# Substitutions in a minibinder against a cyanobacterial S1 motif protein

The surface covered by the binder on its target, an S1 motif domain-containing protein from Cyanobacteriota, ran from a group of strands, across neighbouring loops, to a helical stretch rich in leucine. Much of it was nonpolar, with charged side chains in the loops and the helical region. All structures and binding outcomes described here were computed, and none was measured.

Target sequence: MSDLIQEMSDPFWNQVKSTYRLGELIHGKVEHHAPFGIFVDISDERVRGLVQITDFVDRGDMTPEMYPDIGSPIGAVVIGYIEDDRNQIWLSVKPSVLQKALVRLKISATSEQS

Starting binder sequence: SLNQSPELKMGVKNFTKVHIKGQLNKTKSPEIKKALEKLLKRIKAAKTSDEVLEVLTEFKEVAEADMLQ

In silico complex, binder last:
Amino acid sequence: MSDLIQEMSDPFWNQVKSTYRLGELIHGKVEHHAPFGIFVDISDERVRGLVQITDFVDRGDMTPEMYPDIGSPIGAVVIGYIEDDRNQIWLSVKPSVLQKALVRLKISATSEQS
Amino acid sequence: SLNQSPELKMGVKNFTKVHIKGQLNKTKSPEIKKALEKLLKRIKAAKTSDEVLEVLTEFKEVAEADMLQ
């Protein structure tokens, strides 16, 4: 399905991808807890964020008991797009992924300072 | 920059707290537990993006050490 739907000039997903770029750190709020992860409200009616339970930790197991509370602010990194009727963007909060995104932001700020 | 977005800073700080608390619940090592408790105090007090990054970086090192032991 998605291979054939790599739709050329899909204006919806083109706009979403230009707003939420791969590797970008974005903010949101925990919207919903599910056994497979958390849904994230990113203040955009077009799309929902999803952090899969496997995208929480670099090693070991994550359990839903450790999810942050609904309504909590979160920062997460865009790692993909689920371009089907669910209209979801795929996020990660793995410590390694978060740390890399923060380092990139620090390097960019330093370059702008001269 | 993270300092220019209070929402981003708060969101990364919050998830860093979640990670530290999660590892505290898993660890069997008294040394690792003590280190994580110090990191938890530091992340709660962190005000700048550099402080958050430092804590997150140190958390990664402590968590890796815990997995190896």

The 69-residue binder met this surface mainly through its first and third helices. Helix 1 lay against the target's strands and loops, with binder G11, N14, H19 and K26 hydrogen bonding to the target backbone. Helix 3 followed the target from P95 to K106 and also reached target R59. Each mutant was compared with the working design, the best sequence up to that point.

## Helix 1 and the N-terminal loop

The F15->Y mutant was predicted to bind far more weakly than the starting design and was not kept. Binder F15, in helix 1, had rested among the nonpolar target residues I38, F56, P68, I74 and V93. The mutant could not be placed reliably on the target, leaving its contacts unknown. Tyrosine's hydroxyl may have added bulk and polarity where neither could be accommodated.

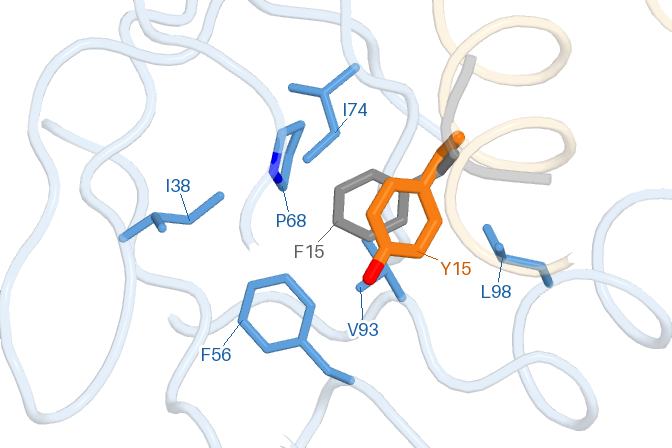
F15->Y near target I38, F56, P68, I74 and V93, with the old side chain in gray, the new one in orange and target residues in blue. In every panel, a dashed line is a polar contact in that particular model; the discussion ignores those that don't recur across predictions.

L2->F left predicted affinity about the same. In the binder's N-terminal loop, leucine had touched target L102, whereas phenylalanine also reached L25 and L105. Elsewhere, binder T57 and K60 gained hydrogen bonds to target Q99, while binder V12, V18 and H19 lost packing against target L102, P68 and V93, respectively. These changes may have offset one another, and the starting design was retained.

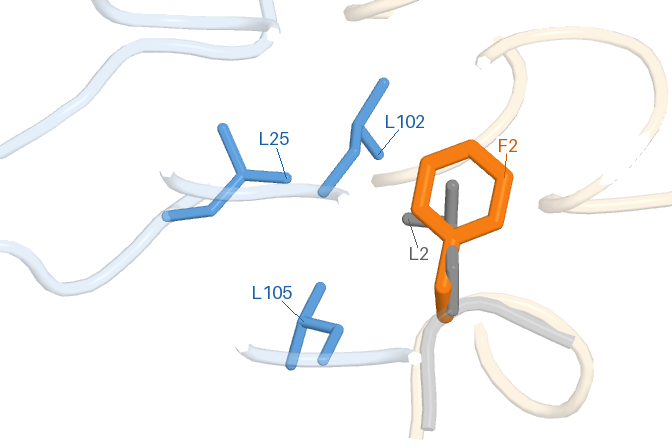
L2->F beside target L25, L102 and L105.

With Q4->L, predicted affinity was much higher, and this mutant became the working design. The loop glutamine had made no lasting contact with the target, but leucine settled against target L102. Binder L2 also gained contact with target L105 and K106, and binder T57 formed a hydrogen bond to target Q99, although binder V12, V18 and H19 lost the same packing as in the preceding mutant. A nonpolar side chain at position 4 probably helped the loop cover the target's leucine patch.

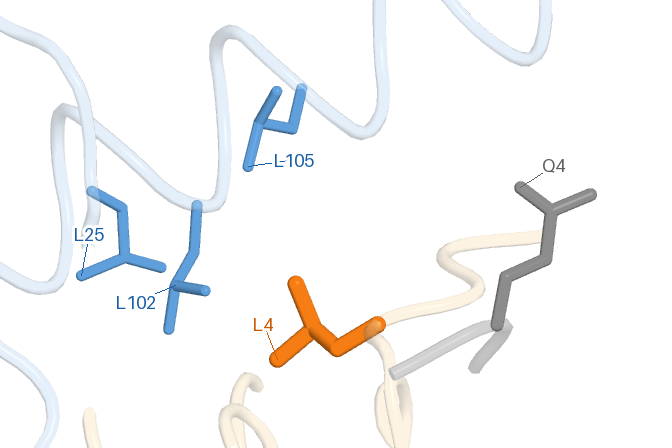
Q4->L near target L25, L102 and L105, with the old binder superimposed on the new pose.

L2->F, tested again with L4 in place, made no appreciable difference to predicted binding and was not kept. Leucine and phenylalanine both lay against target L102, L105 and K106, which suggested that the smaller side chain already covered the useful surface.

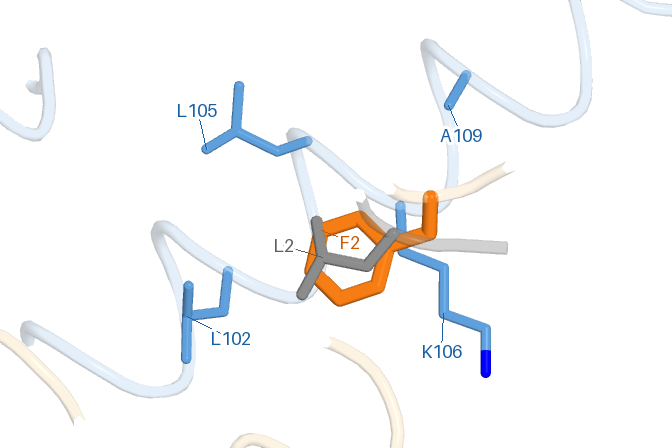
L2->F alongside target L102, L105, K106 and A109.

The helix 1 substitution M10->E was predicted to be harmless, but it brought no gain and was not carried forward. Glutamate touched target P73 as methionine had. Its methylene groups could plausibly meet the proline ring while its charge remained in water.

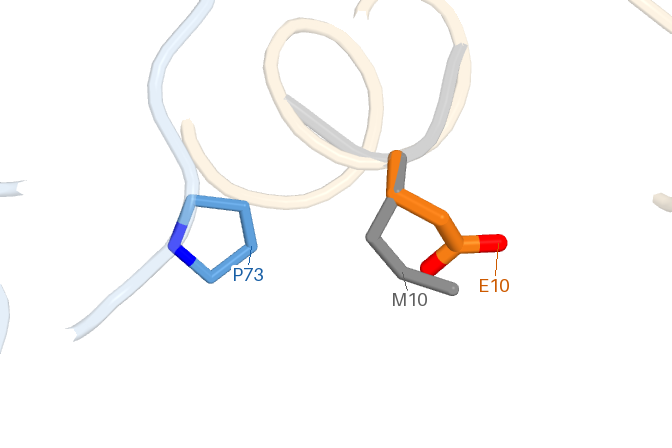
M10->E next to target P73.

The F15->M mutant was predicted to bind more tightly and became the working design, which now carried L4 and M15. Methionine preserved the ring's contacts with target F56, P68, I74 and V93 and also reached L98. Along helix 1, binder N14, V18 and H19 gained packing against target P73, P68 and V93, respectively. Replacing a rigid ring with a slimmer, flexible chain may have let the helix seat better, a reading consistent with the poor result for tyrosine.

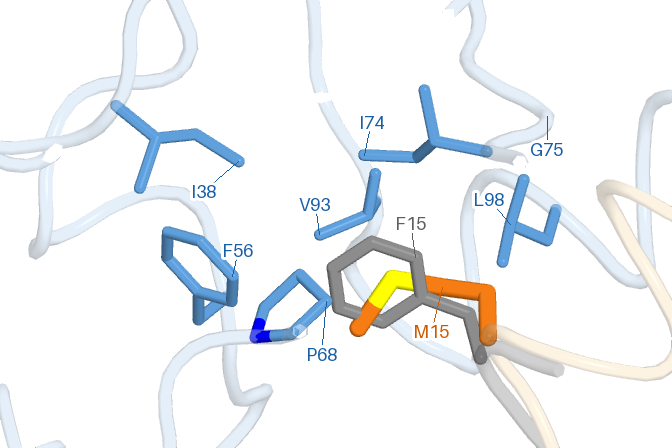
F15->M among target F56, P68, I74, V93 and L98.

## The middle of helix 3

Predicted affinity was far lower with L56->Y, and the mutant was discarded. Tyrosine touched the same target residues as leucine (P95, L98 and Q99), so its own contacts did not explain the loss. Elsewhere, binder M15 lost contact with target P68 and L98, and binder L2 with target L102. New contacts linked binder V12 to target L102, binder L53 to target K106, and binder H19 to the backbone of target F56. The long, polar-tipped ring may have forced the binder into a less favorable fit.

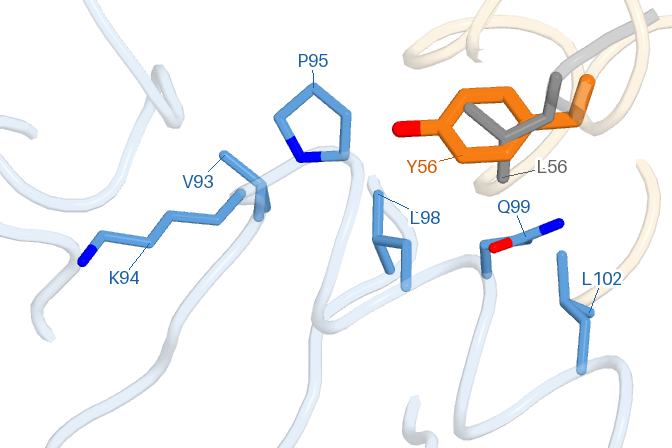
L56->Y near target P95, L98, Q99 and L102.

At the same position, L56->I was predicted to be harmless. Isoleucine maintained the contacts with target P95, L98 and Q99, while binder H19 exchanged its packing against target V93 for a hydrogen bond to the backbone of target F56. The site appeared to accept different branching in a nonpolar side chain of the same size. With no predicted gain, leucine was retained.

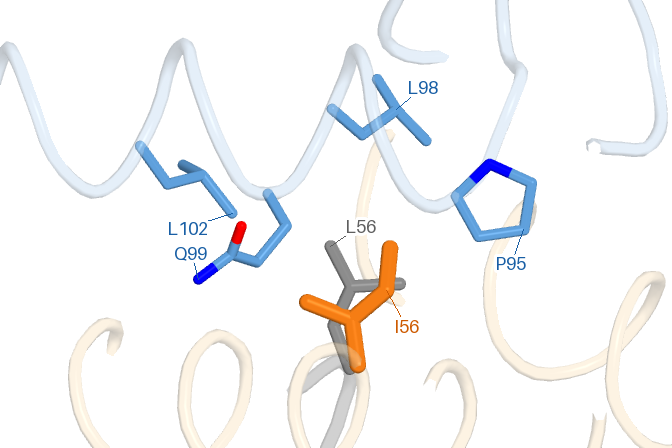
L56->I beside target P95, L98, Q99 and L102.

## Contacts with the target's strands and loops

The L8->Q mutant was predicted to bind about as tightly as the working design and was not adopted. In helix 1, leucine had lain across target strand residues L25, I26 and H27. Glutamine touched only L25 but also formed a hydrogen bond to its backbone, which may have made up for the lost packing.

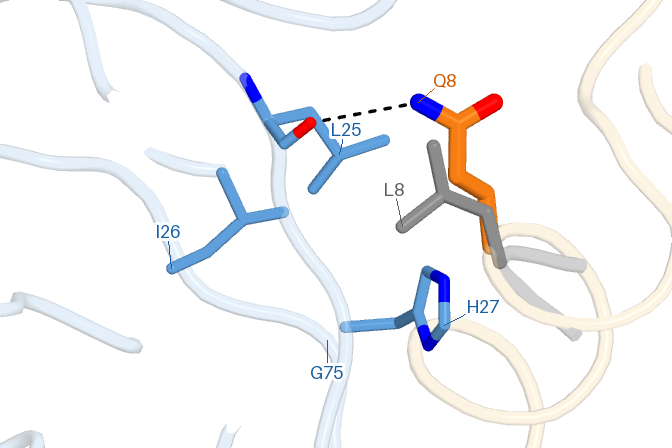
L8->Q near target L25, I26, H27 and G75.

M67->A had little effect on predicted affinity, and methionine stayed. From the end of helix 3, both residues touched target loop residue R59. The length of the methionine side chain therefore seemed to contribute little against this flexible, charged partner.

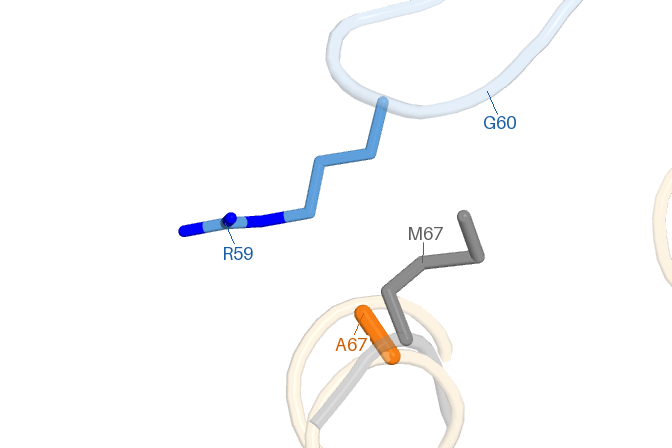
M67->A next to target R59 and G60.

Predicted binding was essentially unchanged by E7->S, which was not carried forward. Glutamate and serine, early in helix 1, each rested against target H27. Glutamate had formed no salt bridge there, which may explain why its charge was dispensable.

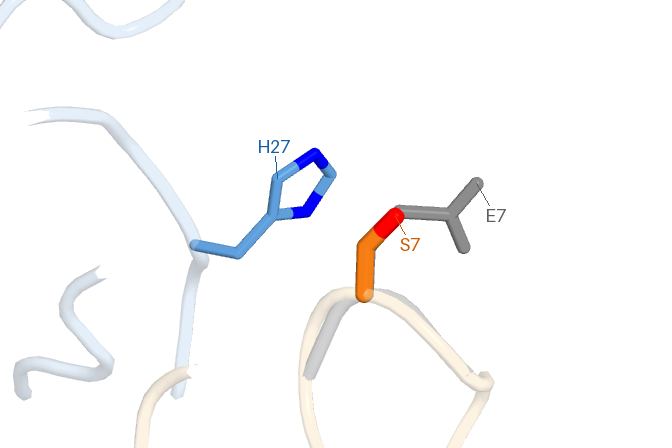
E7->S beside target H27.

## Across the binding faces of helices 1 and 3

T57->I was predicted to be neither helpful nor harmful, so threonine remained in helix 3. Its hydrogen bond to target Q99 gave way to isoleucine packing against the same residue, while binder K60 lost contact with target Q99 and binder M15 with target L98. The hydrogen bond was apparently replaceable, as surface hydrogen bonds that compete with water often are.

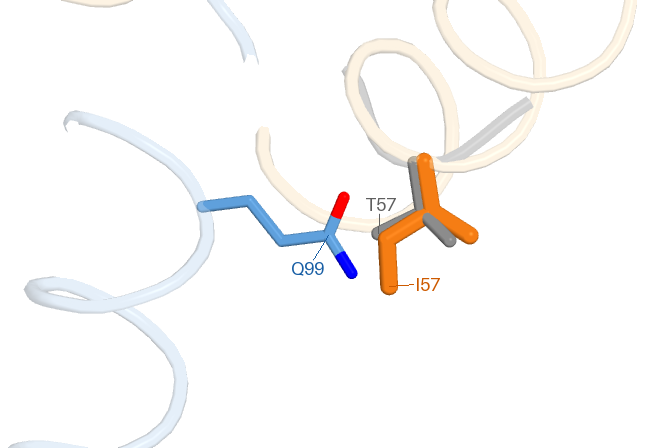
T57->I next to target Q99.

The M15->A mutant had about the same predicted affinity as the working design and did not replace it. Whereas methionine had lain against target F56, P68, I74, V93 and L98, alanine only grazed I74, G75, V93 and L98. Binder N14, H19 and N25 also lost packing against target P73, V93 and M66, respectively. The contacts did not explain this tolerance. Taken with the other variants at position 15, the result suggested that methionine's advantage came more from removing the aromatic ring than from filling the site.

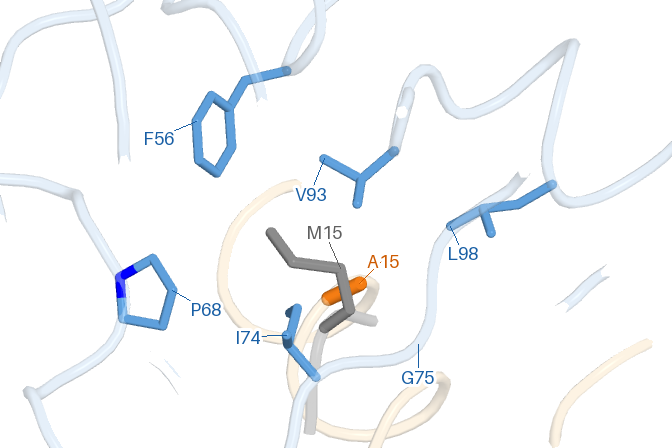
M15->A near target F56, P68, I74, G75, V93 and L98.

With L53->F, predicted affinity stayed at roughly the same level, and leucine was kept. Phenylalanine preserved this helix 3 position's contacts with target L102 and V103 and extended to K106. There seemed to be room for a ring, although reaching a mobile lysine side chain may have been worth little.

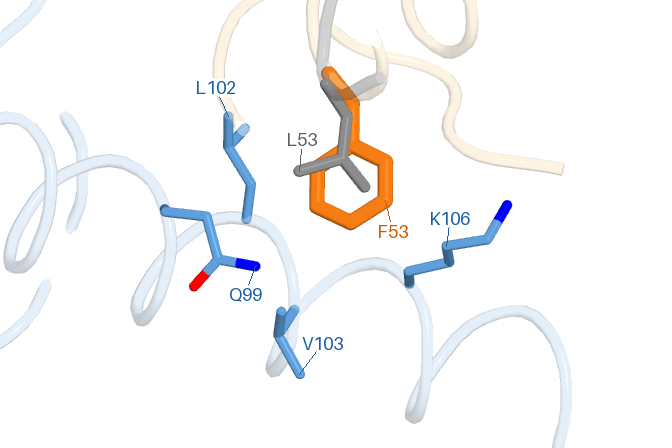
L53->F alongside target Q99, L102, V103 and K106.

L8->V was predicted to be harmless but no improvement, and it was not adopted. The shorter valine still touched target L25 and H27 but lost leucine's contact with I26. Because glutamine had also given up that contact without a predicted penalty, full coverage of the strand appeared unnecessary.

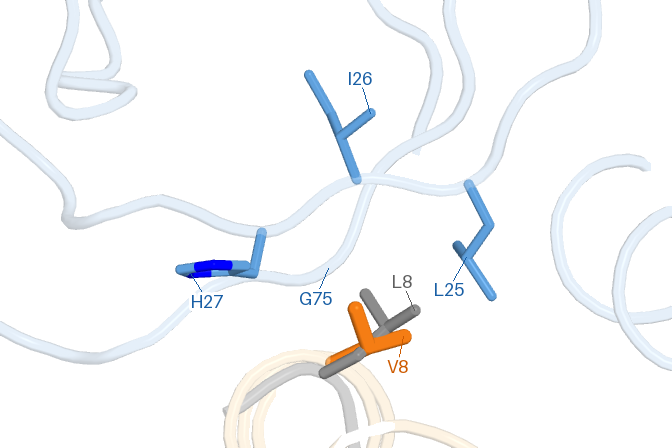
L8->V beside target L25, I26, H27 and G75.

The K60->R mutant was predicted to bind much like the working design, which remained unchanged. In helix 3, arginine kept lysine's packing against target P95, S96 and Q99 and added a salt bridge to D58 and a hydrogen bond to Q99. The cost of removing water from these polar groups and restraining a long side chain may have cancelled the benefit.

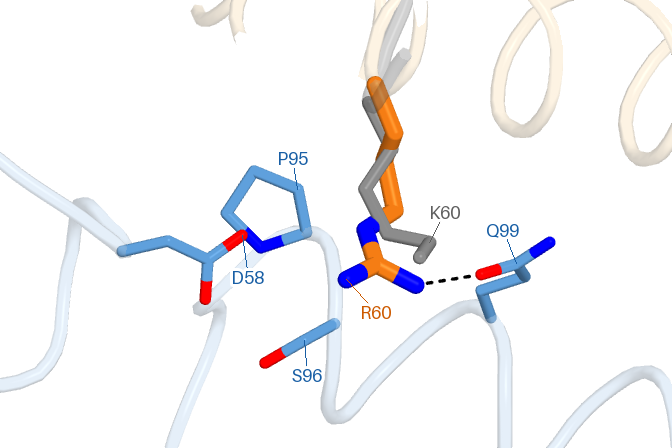
K60->R near target D58, P95, S96 and Q99.

## The interface as a whole

The best design carried Q4->L and F15->M. It was predicted to bind far more tightly than the starting design, and its interface was modelled with confidence.

Final binder sequence: SLNLSPELKMGVKNMTKVHIKGQLNKTKSPEIKKALEKLLKRIKAAKTSDEVLEVLTEFKEVAEADMLQ

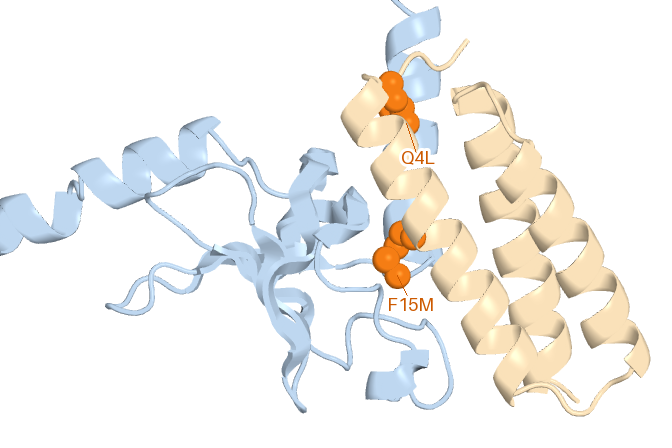
The final complex, with the target in pale blue, the binder in pale orange and the side chains introduced by Q4->L and F15->M as orange spheres.

The predictions favored a binder that covered the target's nonpolar surface with aliphatic side chains. The clearest preferences were for leucine over glutamine at binder position 4, against target L102; methionine or alanine over an aromatic residue at position 15, facing target I74 and V93; and leucine or isoleucine at position 56, against target P95 and L98. The modelled interface also included hydrogen bonds from binder G11, N14, H19 and K26 to the target backbone, and salt bridges from binder D50 and E64 to target K106 and R59, although none of these positions was varied.

Binder positions 2, 7, 8, 10, 53, 57, 60 and 67 tolerated the individual substitutions tested, and extra contacts there did not raise predicted affinity. What the predictions advised against was aromatic bulk at positions 15 and 56, especially tyrosine, which was strongly disfavored at both.